The surface that the binder covered in this study was assembled from helices, strands and connecting loops of a DUF695 domain-containing protein from Bacteroidota, and it mixed aromatic and aliphatic side chains with polar and charged ones. The binder was a helical minibinder of 73 residues. All structures and binding effects described here were predicted by computation, and none was measured.

Target sequence: MKYSFNIHKYLTPTGLKKERPIIDIDNSSQYGWYFYDEINNLSSDFDYVEEIVEKIEDVLSGKTDFYEGFGFELYMIECDREKAVVKNIFEDDKVEAIIPIQEVYELMRDWRDYLRDFYK

Starting binder sequence: SRKDKLIRHFDHLVRRLDLETPGGIPPGLRERFARARALWKSQRDTPEVQAQILAVRAVVIALGAAVRAALEQ

Backbone model:
Amino acid sequence: MKYSFNIHKYLTPTGLKKERPIIDIDNSSQYGWYFYDEINNLSSDFDYVEEIVEKIEDVLSGKTDFYEGFGFELYMIECDREKAVVKNIFEDDKVEAIIPIQEVYELMRDWRDYLRDFYK
Amino acid sequence: SRKDKLIRHFDHLVRRLDLETPGGIPPGLRERFARARALWKSQRDTPEVQAQILAVRAVVIALGAAVRAALEQ
Repeated sequence: MKYSFNIHKYLTPTGLKKERPIIDIDNSSQYGWYFYDEINNLSSDFDYVEEIVEKIEDVLSGKTDFYEGFGFELYMIECDREKAVVKNIFEDDKVEAIIPIQEVYELMRDWRDYLRDFYK
Repeated sequence: SRKDKLIRHFDHLVRRLDLETPGGIPPGLRERFARARALWKSQRDTPEVQAQILAVRAVVIALGAAVRAALEQ
């Protein structure tokens, strides 16, 4: 999975200059057509992104066998030591993709690290 | 259970809405979300309960989209 981070600069309706962190994920529709938005929209909740990374690390280290708290607007991402399963909540848990767990871990770790620096 | 997973995800959606809304979610709306959550926790995991949770989640998602659109105008 290839991704990069950037800062989106904008003006509020009252003319206040604001910034928000964004992620770009190359060919993200291969993971489900909402996958990009689901990950990008986590930018406002650093504590939850930090929790996701910690819970995936618990799975990878063997502290837990499974993590199912990775929740999105339209998708659930259910993680075990081998894989992350992207499921569509509104389509009877239809599997949109199966991603090697290491790829999802690195994505979320790097996103967490970028967000940490942004919110310092 | 699937009900419990849907409630956990609802909690994250409400938290995100609260973080993104200037001044946070109005107290009355927050209380209504808390009462709905408590009711769902007490009910059996049935398709009808799951559908109720999904319907309220859709409202939270739509409110979040409206807030983001208003802030970036």

The starting design could not be placed on the target with confidence, so its residues had no dependable contacts. The first round made the replacement G64A in the binder's third helix, and the variant ranked worse. Alanine usually suits a helix better than glycine, but the placement remained uncertain and offered no explanation.

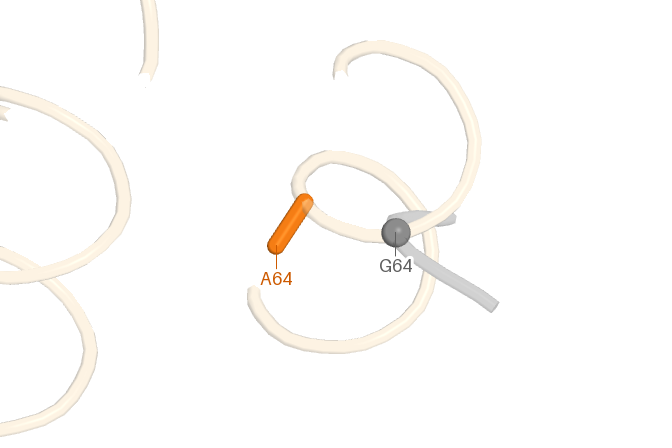
G64A, with no target residue near enough to draw; close-ups show the old side chain in gray, the new one in orange and target residues in blue. These views use one predicted model apiece and draw its polar contacts as dashes; the text counts only contacts that most of the models share.

Round two tried L19T in the first helix, again at a position without a known partner. It was computed to be unfavorable. With the smaller, polar threonine the binding mode was still unresolved, leaving the cause unknown.

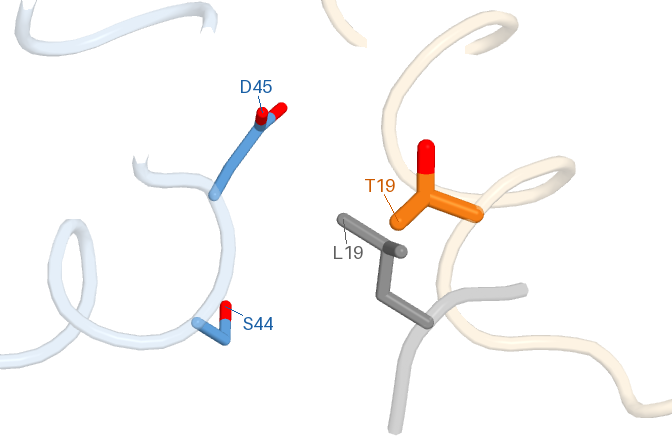
L19T beside target S44 and D45.

Round three changed the same leucine to an aromatic residue, L19Y. This came out behind in the prediction, also without a reliable placement, and the starting sequence was retained.

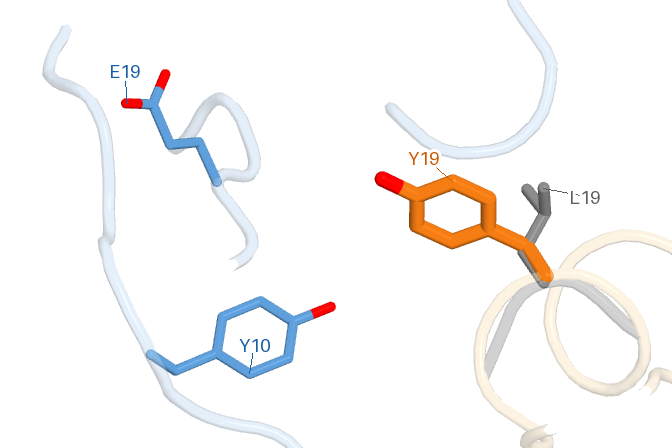
L19Y with target Y10 and E19, the old binder being superimposed on the new pose.

In round four, R32Y replaced a second-helix arginine whose surroundings in the complex were likewise uncertain. The variant ranked better and became the best design so far. Y32 made no persistent contact with the target, so any benefit was probably indirect, perhaps through the binder's own fold.

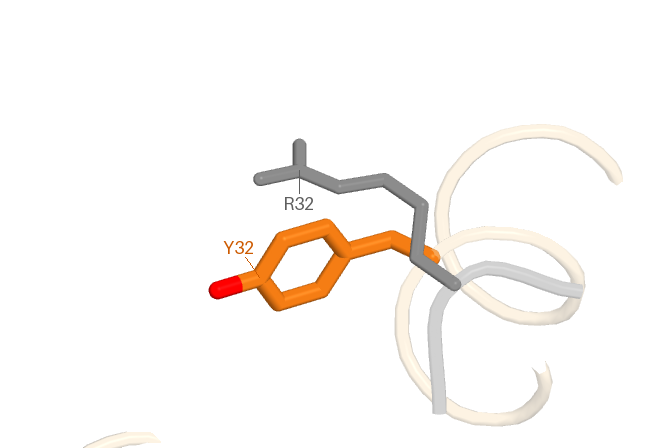
R32Y, with no target residue within drawing distance.

Round five introduced R57I in the third helix, where the arginine had hydrogen-bonded to the backbone of target F72 and E73. The replacement was predicted to improve binding greatly and was kept. I57 lay against target I89 and F90, a hydrophobic patch that plausibly suited isoleucine better than a long, charged side chain. The first helix also changed its contacts: binder L6 met target M76, and binder R8 and H9 bonded to the backbone of target E68 and F72, respectively, while binder H12 stopped leaning on F72.

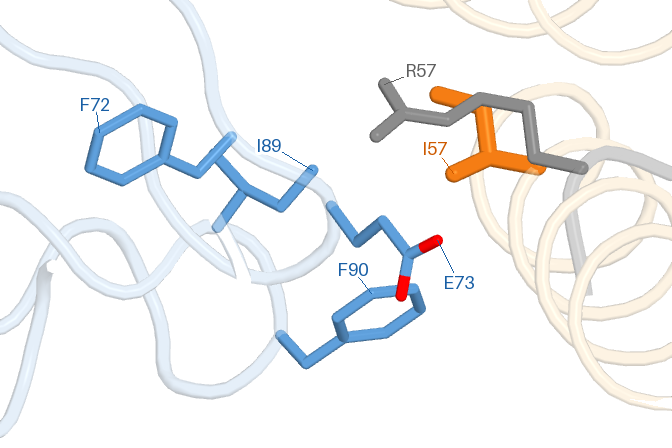
R57I among target F72, E73, I89 and F90.

Round six tested E72Q in the binder's C-terminal loop, where the glutamate rested on target Y10 and formed a salt bridge with target R20. It was predicted to be tolerated, with no real gain, and was not adopted. Glutamine kept the Y10 contact without the salt bridge, suggesting that the charge pair contributed little.

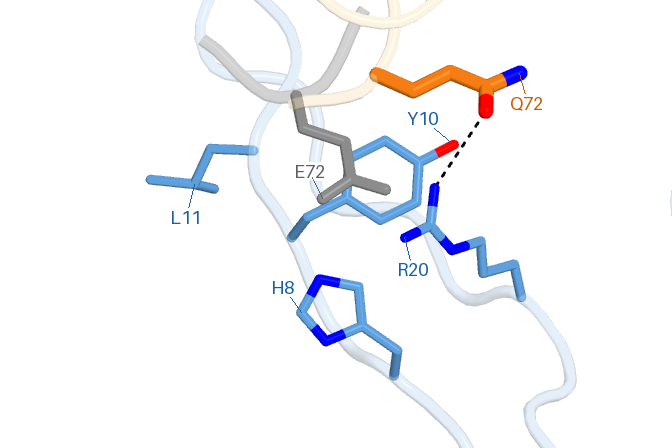
E72Q near target H8, Y10, L11 and R20.

Round seven reversed the charge of that same glutamate with E72R. The variant came out ahead in the prediction and was carried forward. R72 packed against both Y10 and R20 of the target, despite bringing two positive charges close together. Together with the glutamine result, this implied that side-chain packing mattered more here than charge complementarity.

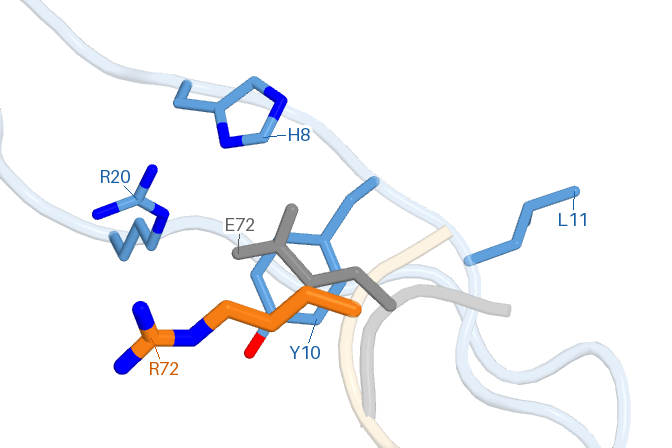
E72R near target H8, Y10, L11 and R20.

In round eight, E20M removed a first-helix glutamate that touched and hydrogen-bonded to target S44. It was predicted to impair binding. Methionine only grazed the serine and was a poor substitute as a partner for its hydroxyl, which may account for the result. Farther away, binder R72 lost its packing on target R20, and binder Q73 lost a backbone hydrogen bond with target L11.

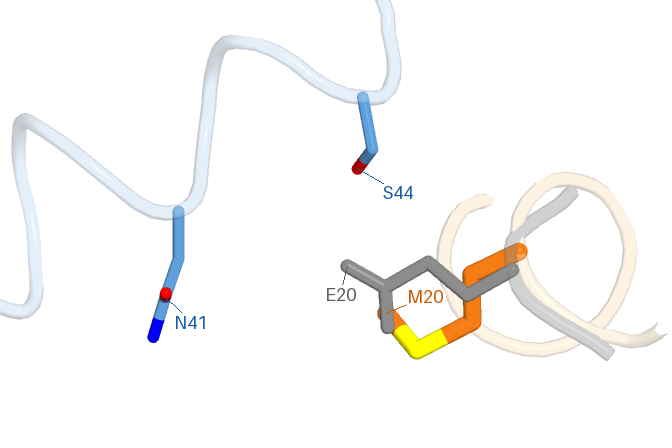
E20M beside target N41 and S44.

Round nine made R16Y in the first helix, where the arginine lay against target N41 and paired with target E73. The variant ranked worse. Tyrosine spread across target L42, S44, D45, Y48 and F72, but the salt bridge was gone, and binder H9 lost both its contact with target G71 and its bond to the F72 backbone. The rigid ring may have made its own contacts at the expense of the helix's fit.

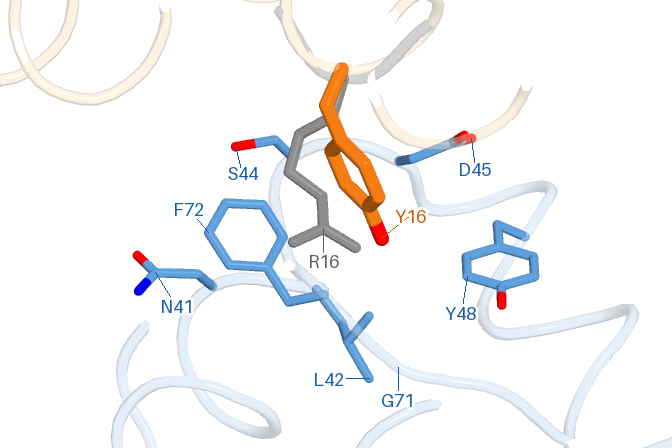
R16Y among target N41, L42, S44, D45, Y48, G71 and F72.

Round ten examined L13H, at a first-helix leucine that sat against target E73. It was computed to be strongly unfavorable. Histidine contacted target F72 and E73 and hydrogen-bonded to their backbone, while the bonds from binder H9 to target F72 and from binder Q73 to target L11 disappeared. The new bonds apparently did not make up for fitting a flat ring into a site suited to leucine.

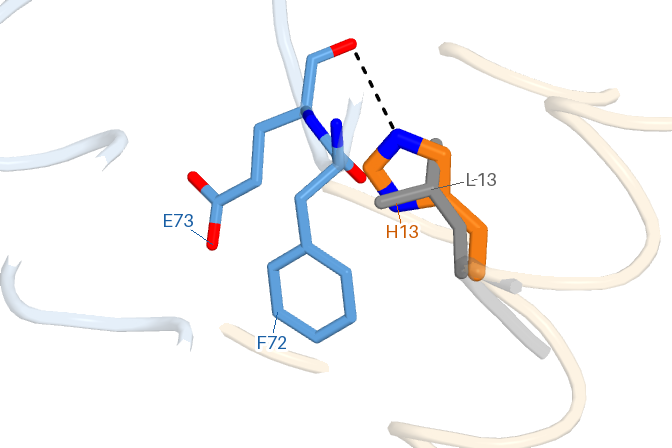
L13H against target F72 and E73.

Round eleven combined L19R+I61Q. In the best design so far, L19 touched target D45, and I61, in the third helix, rested on target E73 and F90. The pair was predicted to be severely damaging. R19 formed a salt bridge with D45, as did binder R16, and Q61 kept the isoleucine's neighbors while bonding to the E73 backbone. However, binder L6 left target I89, binder H9 lost its hold on target G71 and the F72 backbone, and binder K5 approached the like-charged target K87. Trading hydrophobic side chains for polar ones may have unsettled the interface, although neither replacement could be blamed individually.

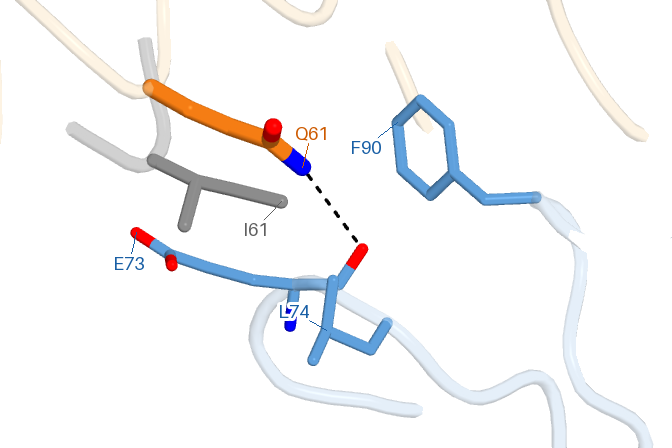
I61Q with target E73, L74 and F90.

Round twelve returned to the leucine lying on target E73, with L13F. The variant ranked far worse. Phenylalanine touched target F72 as well as E73, and no losses elsewhere explained the drop. Since a polar ring and a nonpolar ring had both fared badly, shape seemed a likelier constraint than polarity.

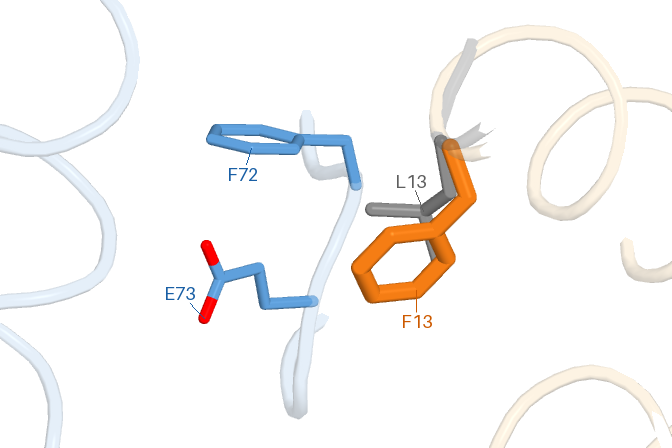
L13F against target F72 and E73.

In round thirteen, R8A shortened a first-helix arginine that only brushed target E68 and G69. The predicted effect was neutral, and the arginine was retained. Alanine had no lasting target contact, and binder K5 slipped off target M76, so both interactions appeared dispensable.

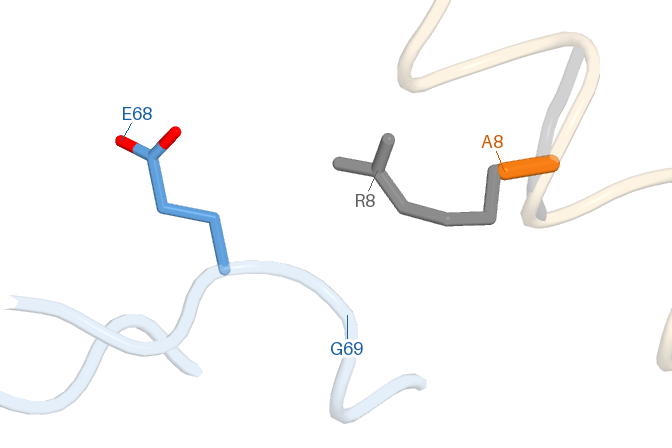
R8A near target E68 and G69.

Round fourteen tried L19F, at the leucine resting on target D45. It came out far behind in the prediction. The ring made only glancing contact with target S44 and D45. Binder L71 gained a backbone hydrogen bond to target K18, while binder K5 and Q73 lost their links to target M76 and L11. No variant at position 19 had matched leucine, suggesting that its particular size and shape were useful, though the contacts did not show why.

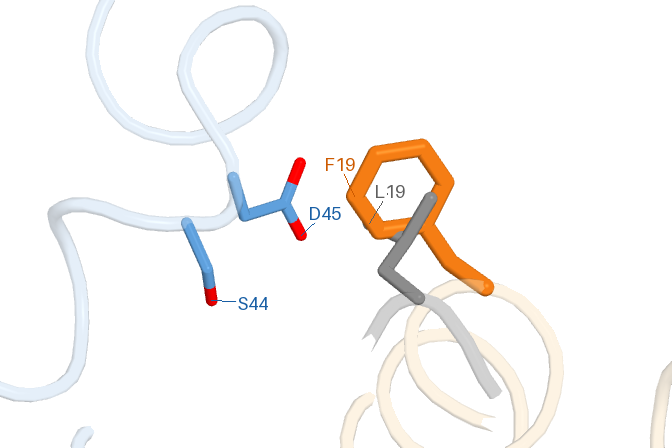
L19F beside target S44 and D45.

Round fifteen paired R16S+R72Y. Binder R16 had contacted target N41 and formed a salt bridge with target E73, while binder R72 had lain against target Y10 and R20. The combination was predicted to be advantageous and became the best design so far. S16 hydrogen-bonded to target S44 and touched target F72, and Y72 preserved the arginine's packing without its positive charge. Binder I61 also reached target L74 and binder R68 reached target N41, although binder L6 and Q73 lost their contacts with target I89 and L11. A closer fit at position 16 and relief of repulsion at position 72 were both plausible, but their contributions could not be separated.

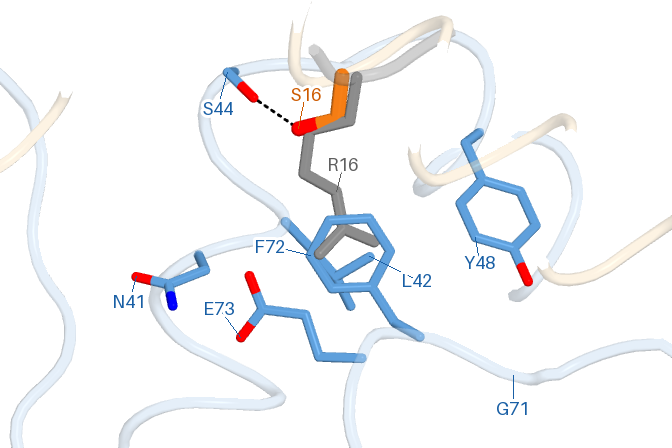
R16S among target N41, L42, S44, Y48, G71, F72 and E73.

Round sixteen made K5Y near the start of the first helix, where the lysine lay along target E68 and M76 and formed salt bridges with target E68 and E78. It was computed to be unfavorable. Tyrosine kept the packing but could not pair with the carboxylates, the most likely reason for the decline. Binder R8 also left target G69, and binder H12 lost its hydrogen bond to target Y48.

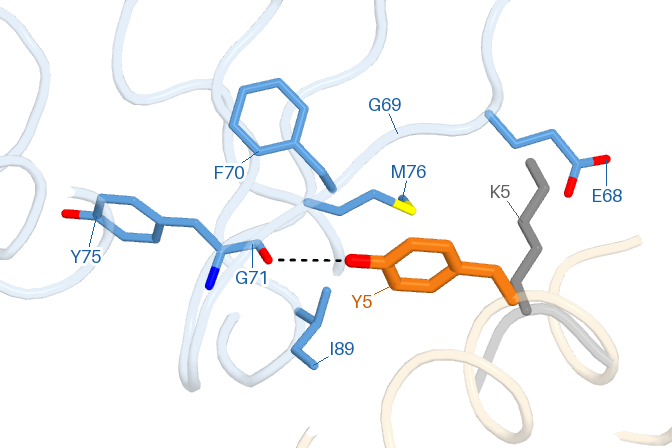
K5Y with target E68, G69, F70, G71, Y75, M76 and I89.

Round seventeen tested I61Y, at the isoleucine now contacting target E73, L74 and F90. The variant ranked about level and was not adopted. Tyrosine kept E73 and L74 and exchanged F90 for target Y34. Binder H9 gained a bond to the backbone of target G71 but stopped packing on it, and the K5 contact with target M76 and the H12 bond to target Y48 were lost. Gains and losses seemed to cancel.

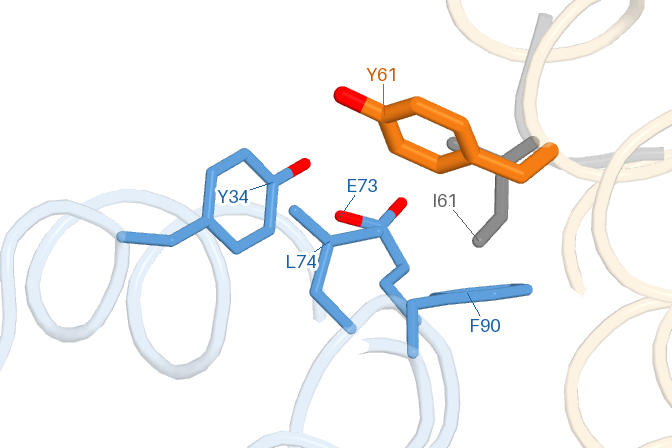
I61Y with target Y34, E73, L74 and F90.

The best design overall came from round fifteen and differed from the start by R16S+R32Y+R57I+E72Y. It ranked far better than the starting design, and its interface was predicted with confidence.

Final binder sequence: SRKDKLIRHFDHLVRSLDLETPGGIPPGLREYFARARALWKSQRDTPEVQAQILAVIAVVIALGAAVRAALYQ

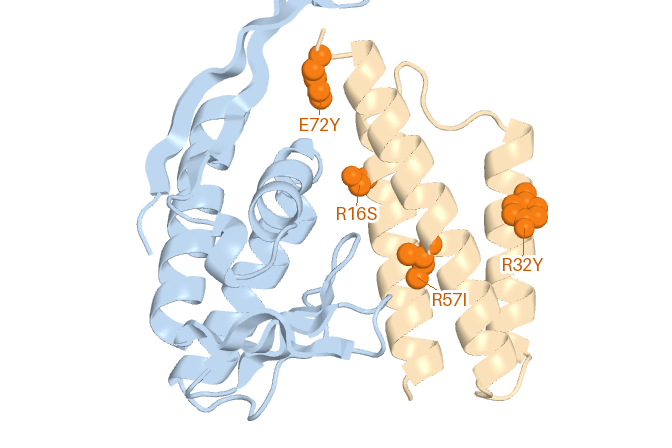
The final complex, with the target in pale blue, the binder in pale orange and the side chains that differ from the start as orange spheres.

The predictions favored a binder that gripped this target with its first and third helices. On the third, hydrophobic L54, I57, A58 and I61 gathered around target F90 and neighboring I89 and L74, with isoleucine strongly preferred to arginine at position 57 and tyrosine tolerated at 61. On the first, H9 and L13 covered the target loop around F72 and E73, H12 bonded to target Y48, and S16 and E20 offered polar partners to target S44. Basic binder residues met the target's acids: R2 with D93, K5 with E68 and E78, R15 with D45, and R68 with E73, although of these only the lysine was varied. Binder position 72 favored a side chain able to pack on target Y10 and R20 over one that supplied an opposite charge, and Y32 appeared to help from outside the interface. The predictions argued against aromatic rings at binder positions 5, 13, 16 and 19, against giving up either L13 or L19, and against methionine in place of E20.